The target is a bacterial MIP18 family-like domain-containing protein, possibly one domain of a longer chain: MSDANTPMEGTPLIQPSTTDHPLYDNVVEACRSVYDPEIPVNIQDLGLIYTIKINDENEVKVLMSLTAPGCPVAGEMPGWVADAIEPLAGVKTVDVELVWEPQWGMDMMSDEARLELGFM

The starting design is a 91-residue minibinder: SLSDEDLAMLMEQFGSMFRAEYFSDDALRLIEEYARRLVDVEDDEEANRIIMELAREFARRFGKEYYLTEDSFALMLRYRFMRFRELRRAR

Computed backbone of the complex, before any changes:
């Protein structure tokens, strides 16, 4: 794999999030309420939320991945994420999409999650 | 014996991932080989090193077949090893 942290023309690995949007922190917190069914860590700290884009009309797009793509219960997680975000005040719509690139890895986990699971 | 019971308990924990019923006999033998090394390890750094060795070898041999990467499998193994040790302490 080429250097995954060096964006190339036409091939960005992780799209930037709209971190300056007023709803951004609320959406992140909603994601923290969703837990992986196999690992007792919220999906934000696992690093499964790759991108949160929120436009000026408060339409939310989430790109996320999974740690275990073959598990049927894990495939329901995009719906759980949407269900957590939709009731937030100000949110107009939510679209949550599974992506498989970049491949999820332990370096995507927060430092807190890595310490809690004994990977550091 | 107690050692045999502990190994069976650890293999049960590892087998709870992905419904290990899908793993081939060769994949299960690899997991068991490393489980025998892990079962009595108390040092967290040594346990993590052995788990990373298993995850690396499993991903190399079977990762494409089972849609697992080294990191994905290591995460699953580490969590289940922690559960095994909790269950053993409660016994």

The site on the target is mostly loop, taking in P37 to P40, T67 to V73, Q103 to G105, M109, G118 and F119, with L46, M106, E116 and L117 in helices. The binder initially meets it mainly through helix 5. Every structure and outcome here is computed, and none comes from a binding measurement. Edits are always to the binder, and each trial is compared with the parent, the best design so far.

Trial 1 changes M to F at position 52, in helix 4, and the variant is predicted to bind tighter than the parent. The methionine rests against target M106, while the phenylalanine reaches both M106 and F119, so its broad ring probably covers this hydrophobic patch better. Binder N48 also gains a hydrogen bond to the backbone of target G118, although binder A74 eases away from M106. This variant becomes the parent.

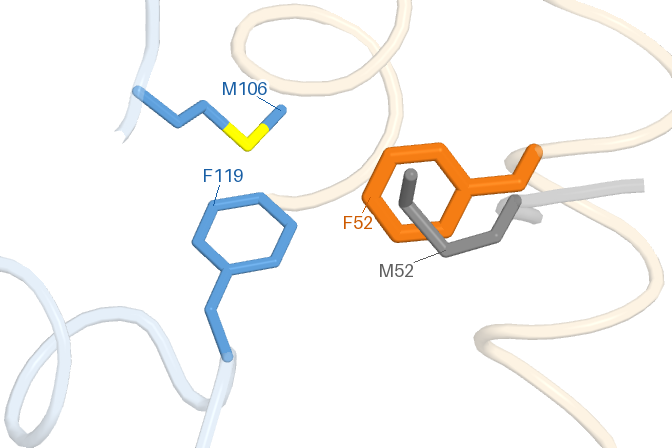
M to F at position 52 beside target M106 and F119, with the old side chain gray, the new one orange and target residues blue. The close-ups each come from a single predicted structure, whose polar contacts are dashed; the text follows the consensus of the predictions, so the two can differ.

If trial 2's edits are applied, N to L at position 48 and Y to L at position 79, predicted binding goes down. L48 touches target F119 but cannot make asparagine's hydrogen bond to G118. In helix 5, Y79 spans target I39 and P40, whereas leucine reaches only I39. Either loss could matter, and the parent stays.

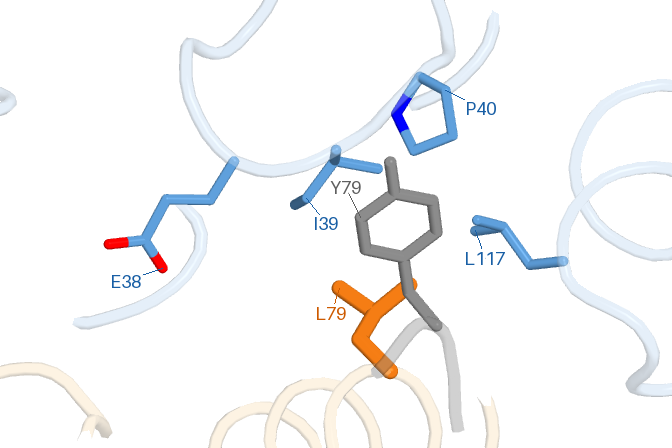
Y to L at position 79, with target E38, I39, P40 and L117.

Trial 3 combines A to V at position 74 with L to F at position 75, and predicted recognition of the target is far poorer. No reliable complex emerges. In the parent, A74 only grazes target M106 and F119, while L75 nestles among I39, W104 and M109. Enlarging both helix 5 residues may overcrowd the interface.

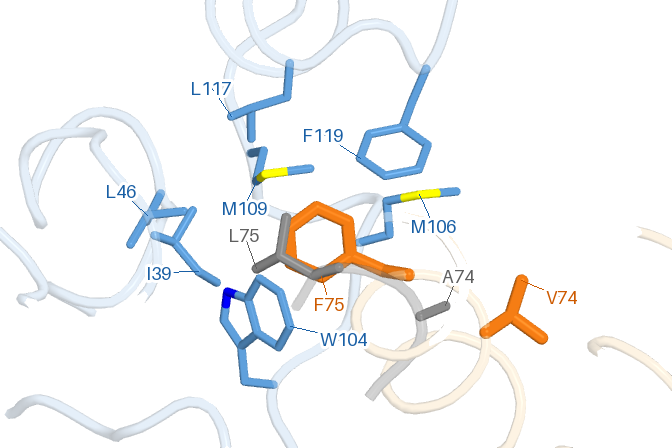
L to F at position 75 and A to V at position 74, with target residues including I39, W104 and M106.

In trial 4, the binder bearing Y to F at position 22 and L to D at position 75 is predicted to fall far short of the parent. Again its placement is uncertain. Y22, in helix 2, hardly meets target G70, so the likelier culprit is aspartate, which would bury a charge among the hydrophobic neighbors of L75.

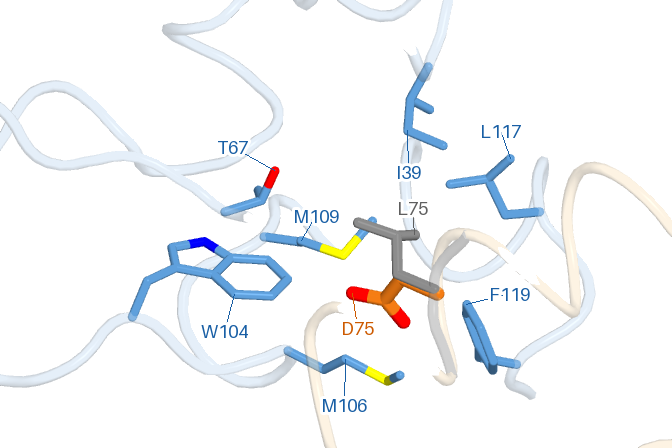
L to D at position 75, with the variant overlaid on the earlier pose near target I39, W104 and M109.

If we make trial 5's edits, R to Y at position 19 and D to S at position 43, the binder is expected to bind better. R19, in helix 2, has no lasting target contact. Tyrosine lies against target G70, C71 and P72 and hydrogen bonds to the backbone of the first two, a useful pairing of ring and polar tip for an exposed loop. Binder F18 also picks up target P37. Loop position 43 stays clear of the target, so Y19 is the plausible source of the gain, though it is not tested alone. Both edits enter the parent.

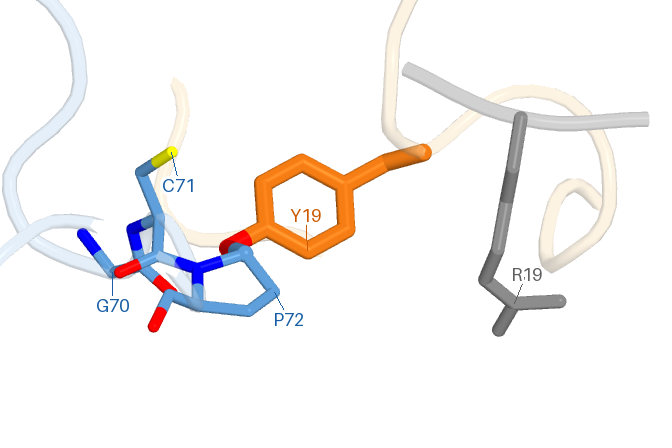
R to Y at position 19, with the old binder overlaid on the new pose beside target G70, C71 and P72.

Trial 6 changes Y to K at position 67, in a binder loop, and variant and parent are predicted to bind about the same. Both side chains lean on target G70, suggesting that this contact needs no ring. Binder Y19 and M76 gain contacts with target A68 and I39, respectively, without a clear benefit. The parent is kept.

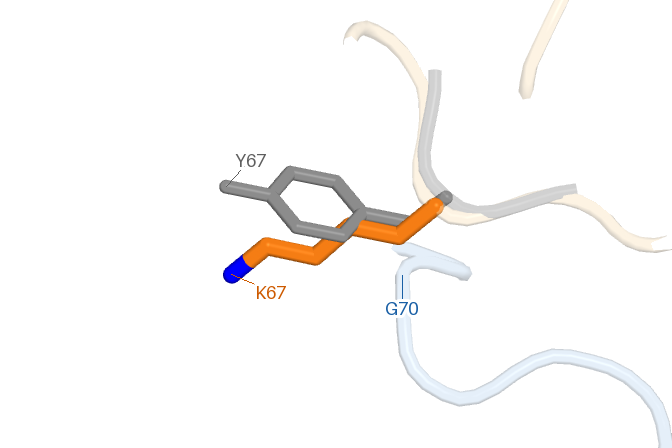
Y to K at position 67, with target G70.

If F to H at position 18 is applied, as in trial 7, computed binding stays roughly flat. Histidine keeps this helix 2 position's contacts with target P37 and E38, including a backbone hydrogen bond to E38, and adds P72 and V73. Its greater polarity may offset the wider reach. The edit is not carried forward.

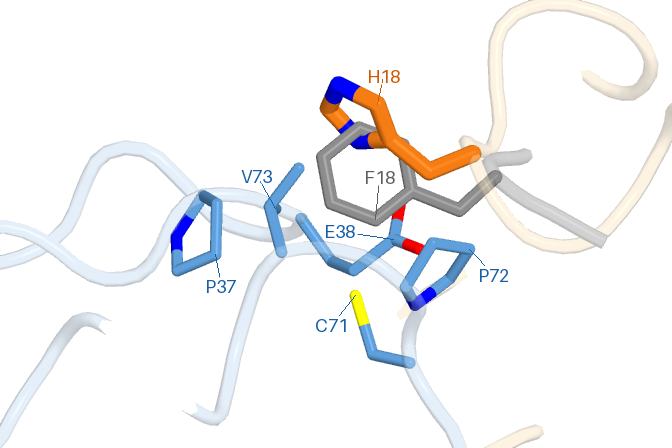
F to H at position 18, with target P37, E38, C71, P72 and V73.

In trial 8, with N to W at position 48 and D to L at position 71, modelled recognition is far poorer. There is no trustworthy pose to inspect. In the parent, N48 bonds to the backbone of target G118, while D71, in helix 5, sits against target G105 and M106 and bonds to the M106 backbone. Replacing both polar side chains with larger hydrophobic ones probably removes these anchors.

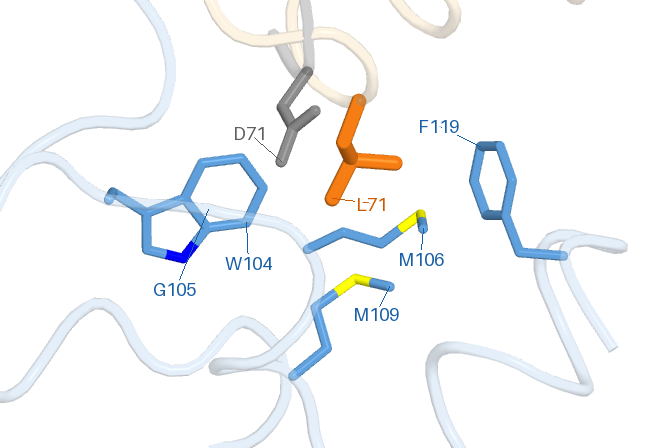
D to L at position 71, with target W104, G105, M106, M109 and F119.

The trial 9 binder, bearing A to P at position 74 and R to D at position 78, is predicted to underperform the parent badly. It finds no convincing pose. The parent's R78 stretches along target L117, G118 and F119 and hydrogen bonds to the L117 backbone. Aspartate is short and cannot donate that bond, and proline may distort helix 5.

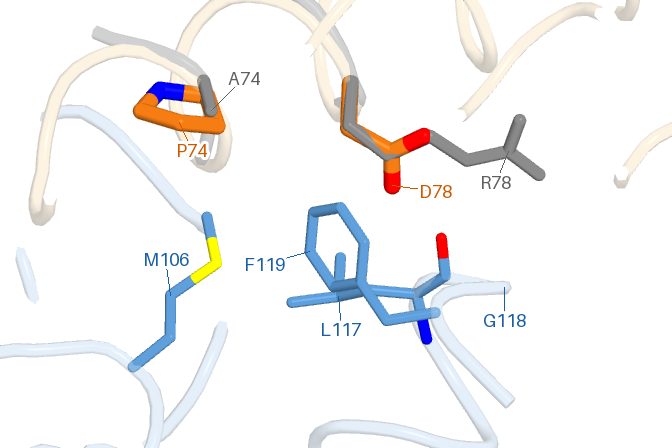
R to D at position 78 and A to P at position 74, with the variant overlaid on the earlier pose near target M106 and L117 to F119.

If F to L at position 52 and Y to L at position 79 are made, in trial 10, the binder is expected to bind far worse. L52 loses hold of target M106 and F119, and L79 again misses P40. New contacts from binder Y19 and L75 do not compensate. Together with trial 1, this suggests that position 52 benefits from reach as well as hydrophobicity.

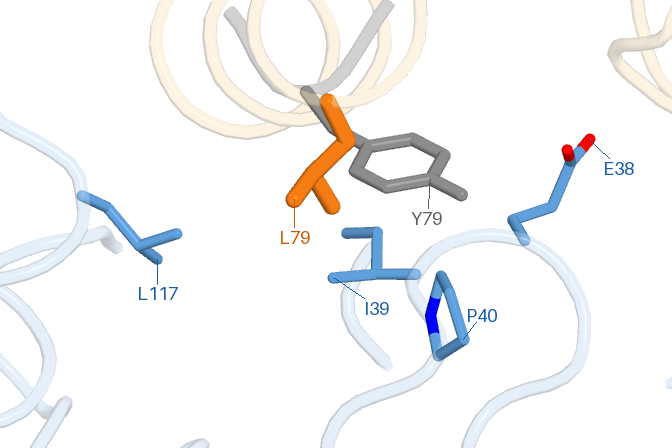
Y to L at position 79, with target E38, I39, P40 and L117.

Trial 11 changes L to V at position 75, and the variant is predicted to bind about as tightly as the parent. Valine keeps target I39 and trades W104 and M109 for M106 and F119. This hydrophobic pocket apparently accepts a smaller aliphatic side chain by offering it other partners. The parent retains leucine.

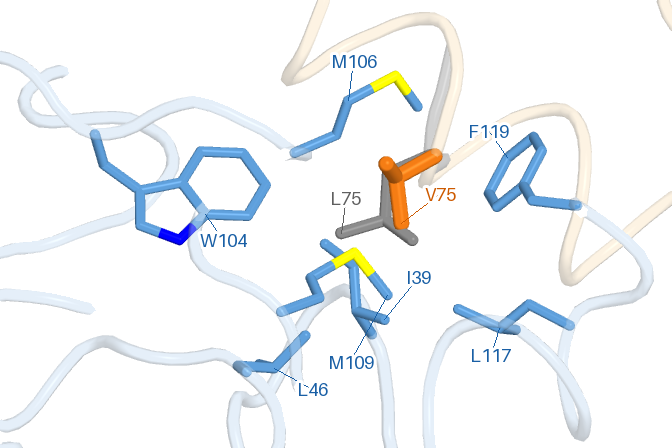
L to V at position 75, with target residues including I39, W104, M106, M109 and F119.

If trial 12's edits are applied, N to M at position 48 and M to W at position 82, predicted binding drops. Like leucine earlier, M48 exchanges the hydrogen bond to target G118 for contact with F119. In helix 5, M82 touches target L117, but tryptophan finds no stable partner despite its size. Either change could explain the decline.

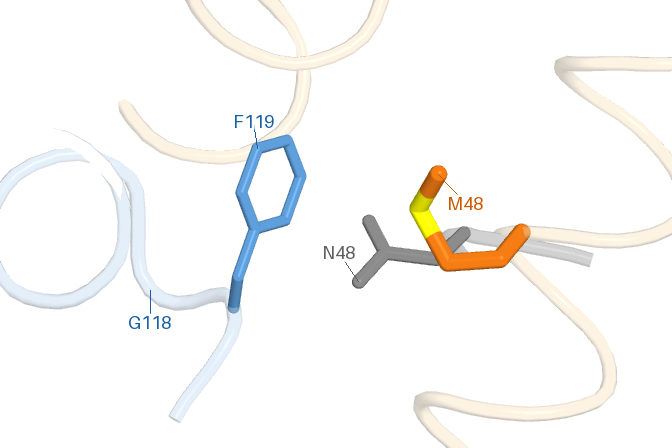
N to M at position 48, with target G118 and F119.

Trial 13 pairs Y to I at position 67 with L to N at position 75, and computed recognition is far poorer. The binder cannot be placed with confidence. Position 67, beside target G70, has already tolerated lysine, so suspicion falls mainly on asparagine, whose amide would be poorly satisfied among target I39, W104 and M109.

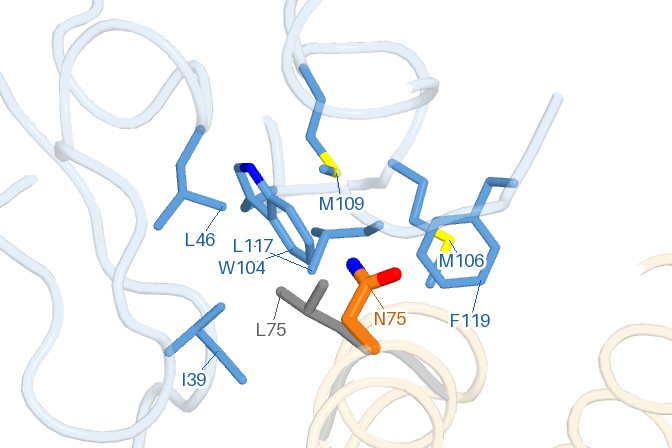
L to N at position 75, with the variant overlaid on the earlier pose near target I39, W104 and M109.

In trial 14, the binder bearing A to M at position 74 and R to M at position 78 is predicted to underperform the parent. M74 makes firmer contact with target M106, but M78 loses arginine's hydrogen bond to L117 and only brushes that region. Binder F52 also loses both M106 and F119, perhaps displaced by the longer side chain at 74.

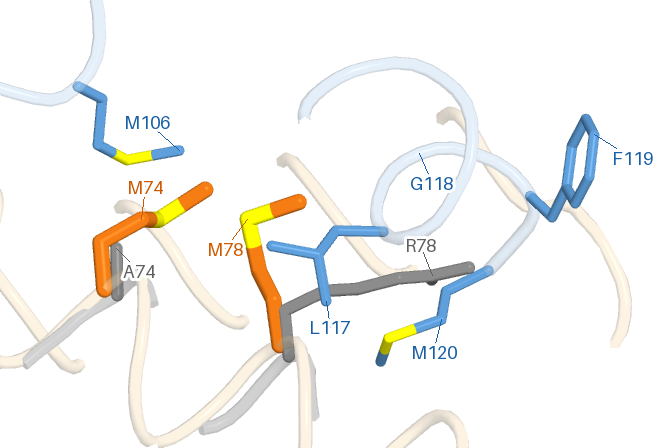
R to M at position 78 and A to M at position 74, with target M106 and L117 to M120.

If we make F to M at position 18 and Y to K at position 67, in trial 15, the binder is expected to bind better. M18 keeps target P37 and E38 and the backbone hydrogen bond, and adds P72 and V73, as histidine did but with a flexible, nonpolar chain. K67 now touches target P69 as well as G70, and its backbone bonds to that of G70. Binder S72 gains target A68. Since K67 alone made little difference, the gain seems to need M18, either by itself or in combination. Both edits enter the parent.

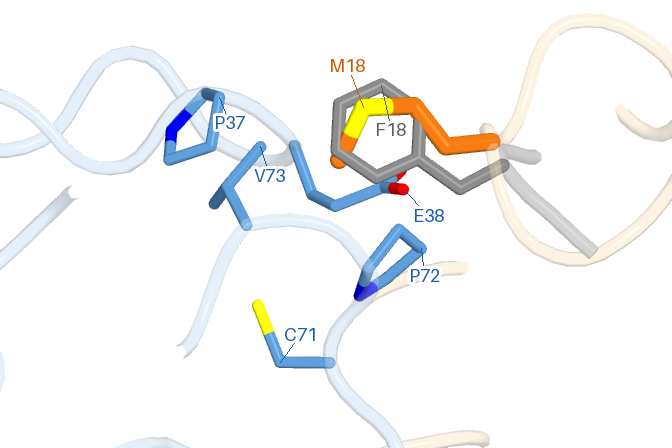
F to M at position 18, with target P37, E38, C71, P72 and V73.

Trial 16 brings A to P at position 74 and M to L at position 76, and the variant is predicted to bind far more weakly than the parent. P74 scarcely touches the target, while L76 adds target I39 to methionine's contact with E38. Further along helix 5, Y79 loses target L117 and R80 loses its hydrogen bond to the E38 backbone. Proline lacks the amide hydrogen a helix relies on, so it may be disturbing these neighbors.

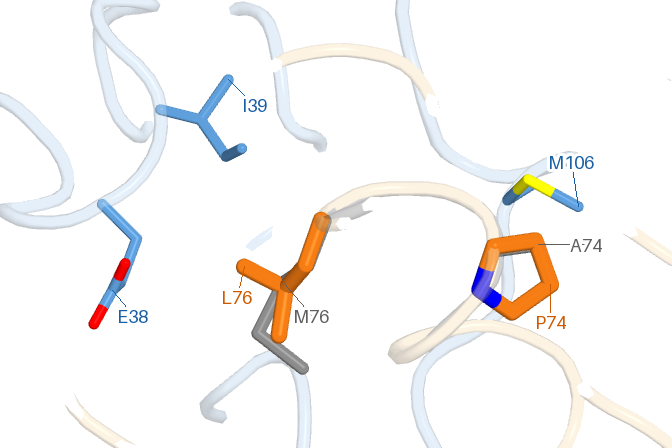
M to L at position 76 and A to P at position 74, with target E38, I39 and M106.

If trial 17's edits are applied, L to V at position 75 and M to F at position 76, predicted binding goes down. V75 stays in the hydrophobic pocket, swapping target M109 for M106, but F76 only skims E38 and I39. Binder R80 loses its bond to the E38 backbone, Y79 loses target I39, and M18 loses target P72. Valine was tolerated in an earlier parent, so the rigid ring at 76 is the likelier cause.

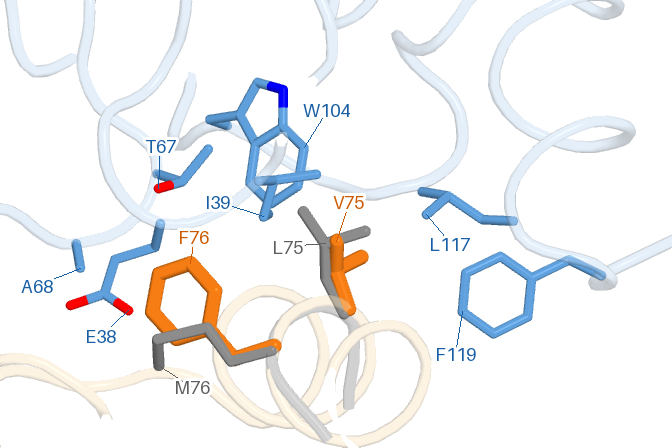
L to V at position 75 and M to F at position 76, with target residues including E38, I39 and W104.

The best design overall comes from trial 15 and carries M18, Y19, S43, F52 and K67. It is predicted to bind far better than the start, with a confidently modelled interface: SLSDEDLAMLMEQFGSMMYAEYFSDDALRLIEEYARRLVDVESDEEANRIIFELAREFARRFGKEYKLTEDSFALMLRYRFMRFRELRRAR

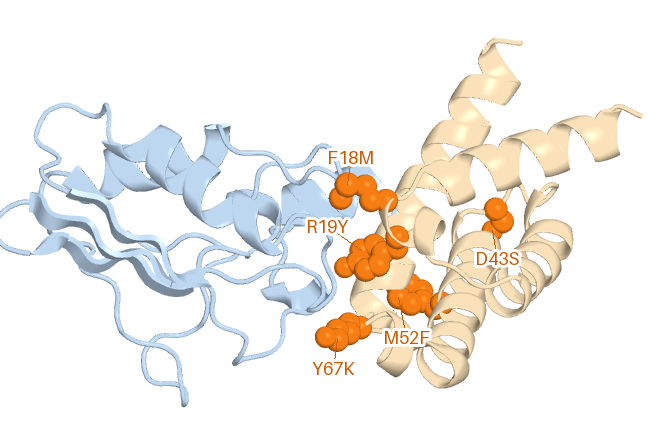
The final complex, with the target pale blue, the binder pale orange and side chains that differ from the start as orange spheres.

For this target, the predictions favor a hydrophobic center supported by hydrogen bonds to the target's backbone. At the center, binder position 75 suits leucine or valine against target I39 and its neighbors, and position 52 suits phenylalanine across target M106 and F119. Binder Y79 covers target I39 and P40, with M76 beside target E38 and M82 beside target L117. Around them, the favored designs keep binder N48, D71 and R78 bonded to the backbone of target G118, M106 and L117, respectively, and binder R80 in a salt bridge with target E38. Along the target's P69 to V73 loop, they favor tyrosine at binder position 19, and methionine at 18 together with lysine at 67.

The predictions argue against polar or aromatic residues at binder position 75, proline or larger side chains at 74, leucine at 52 or 79, bulky rings at 76 or 82, and trading the polar anchors for hydrophobic contact. These warnings come from paired edits, so each is less certain than the outcome of its pair.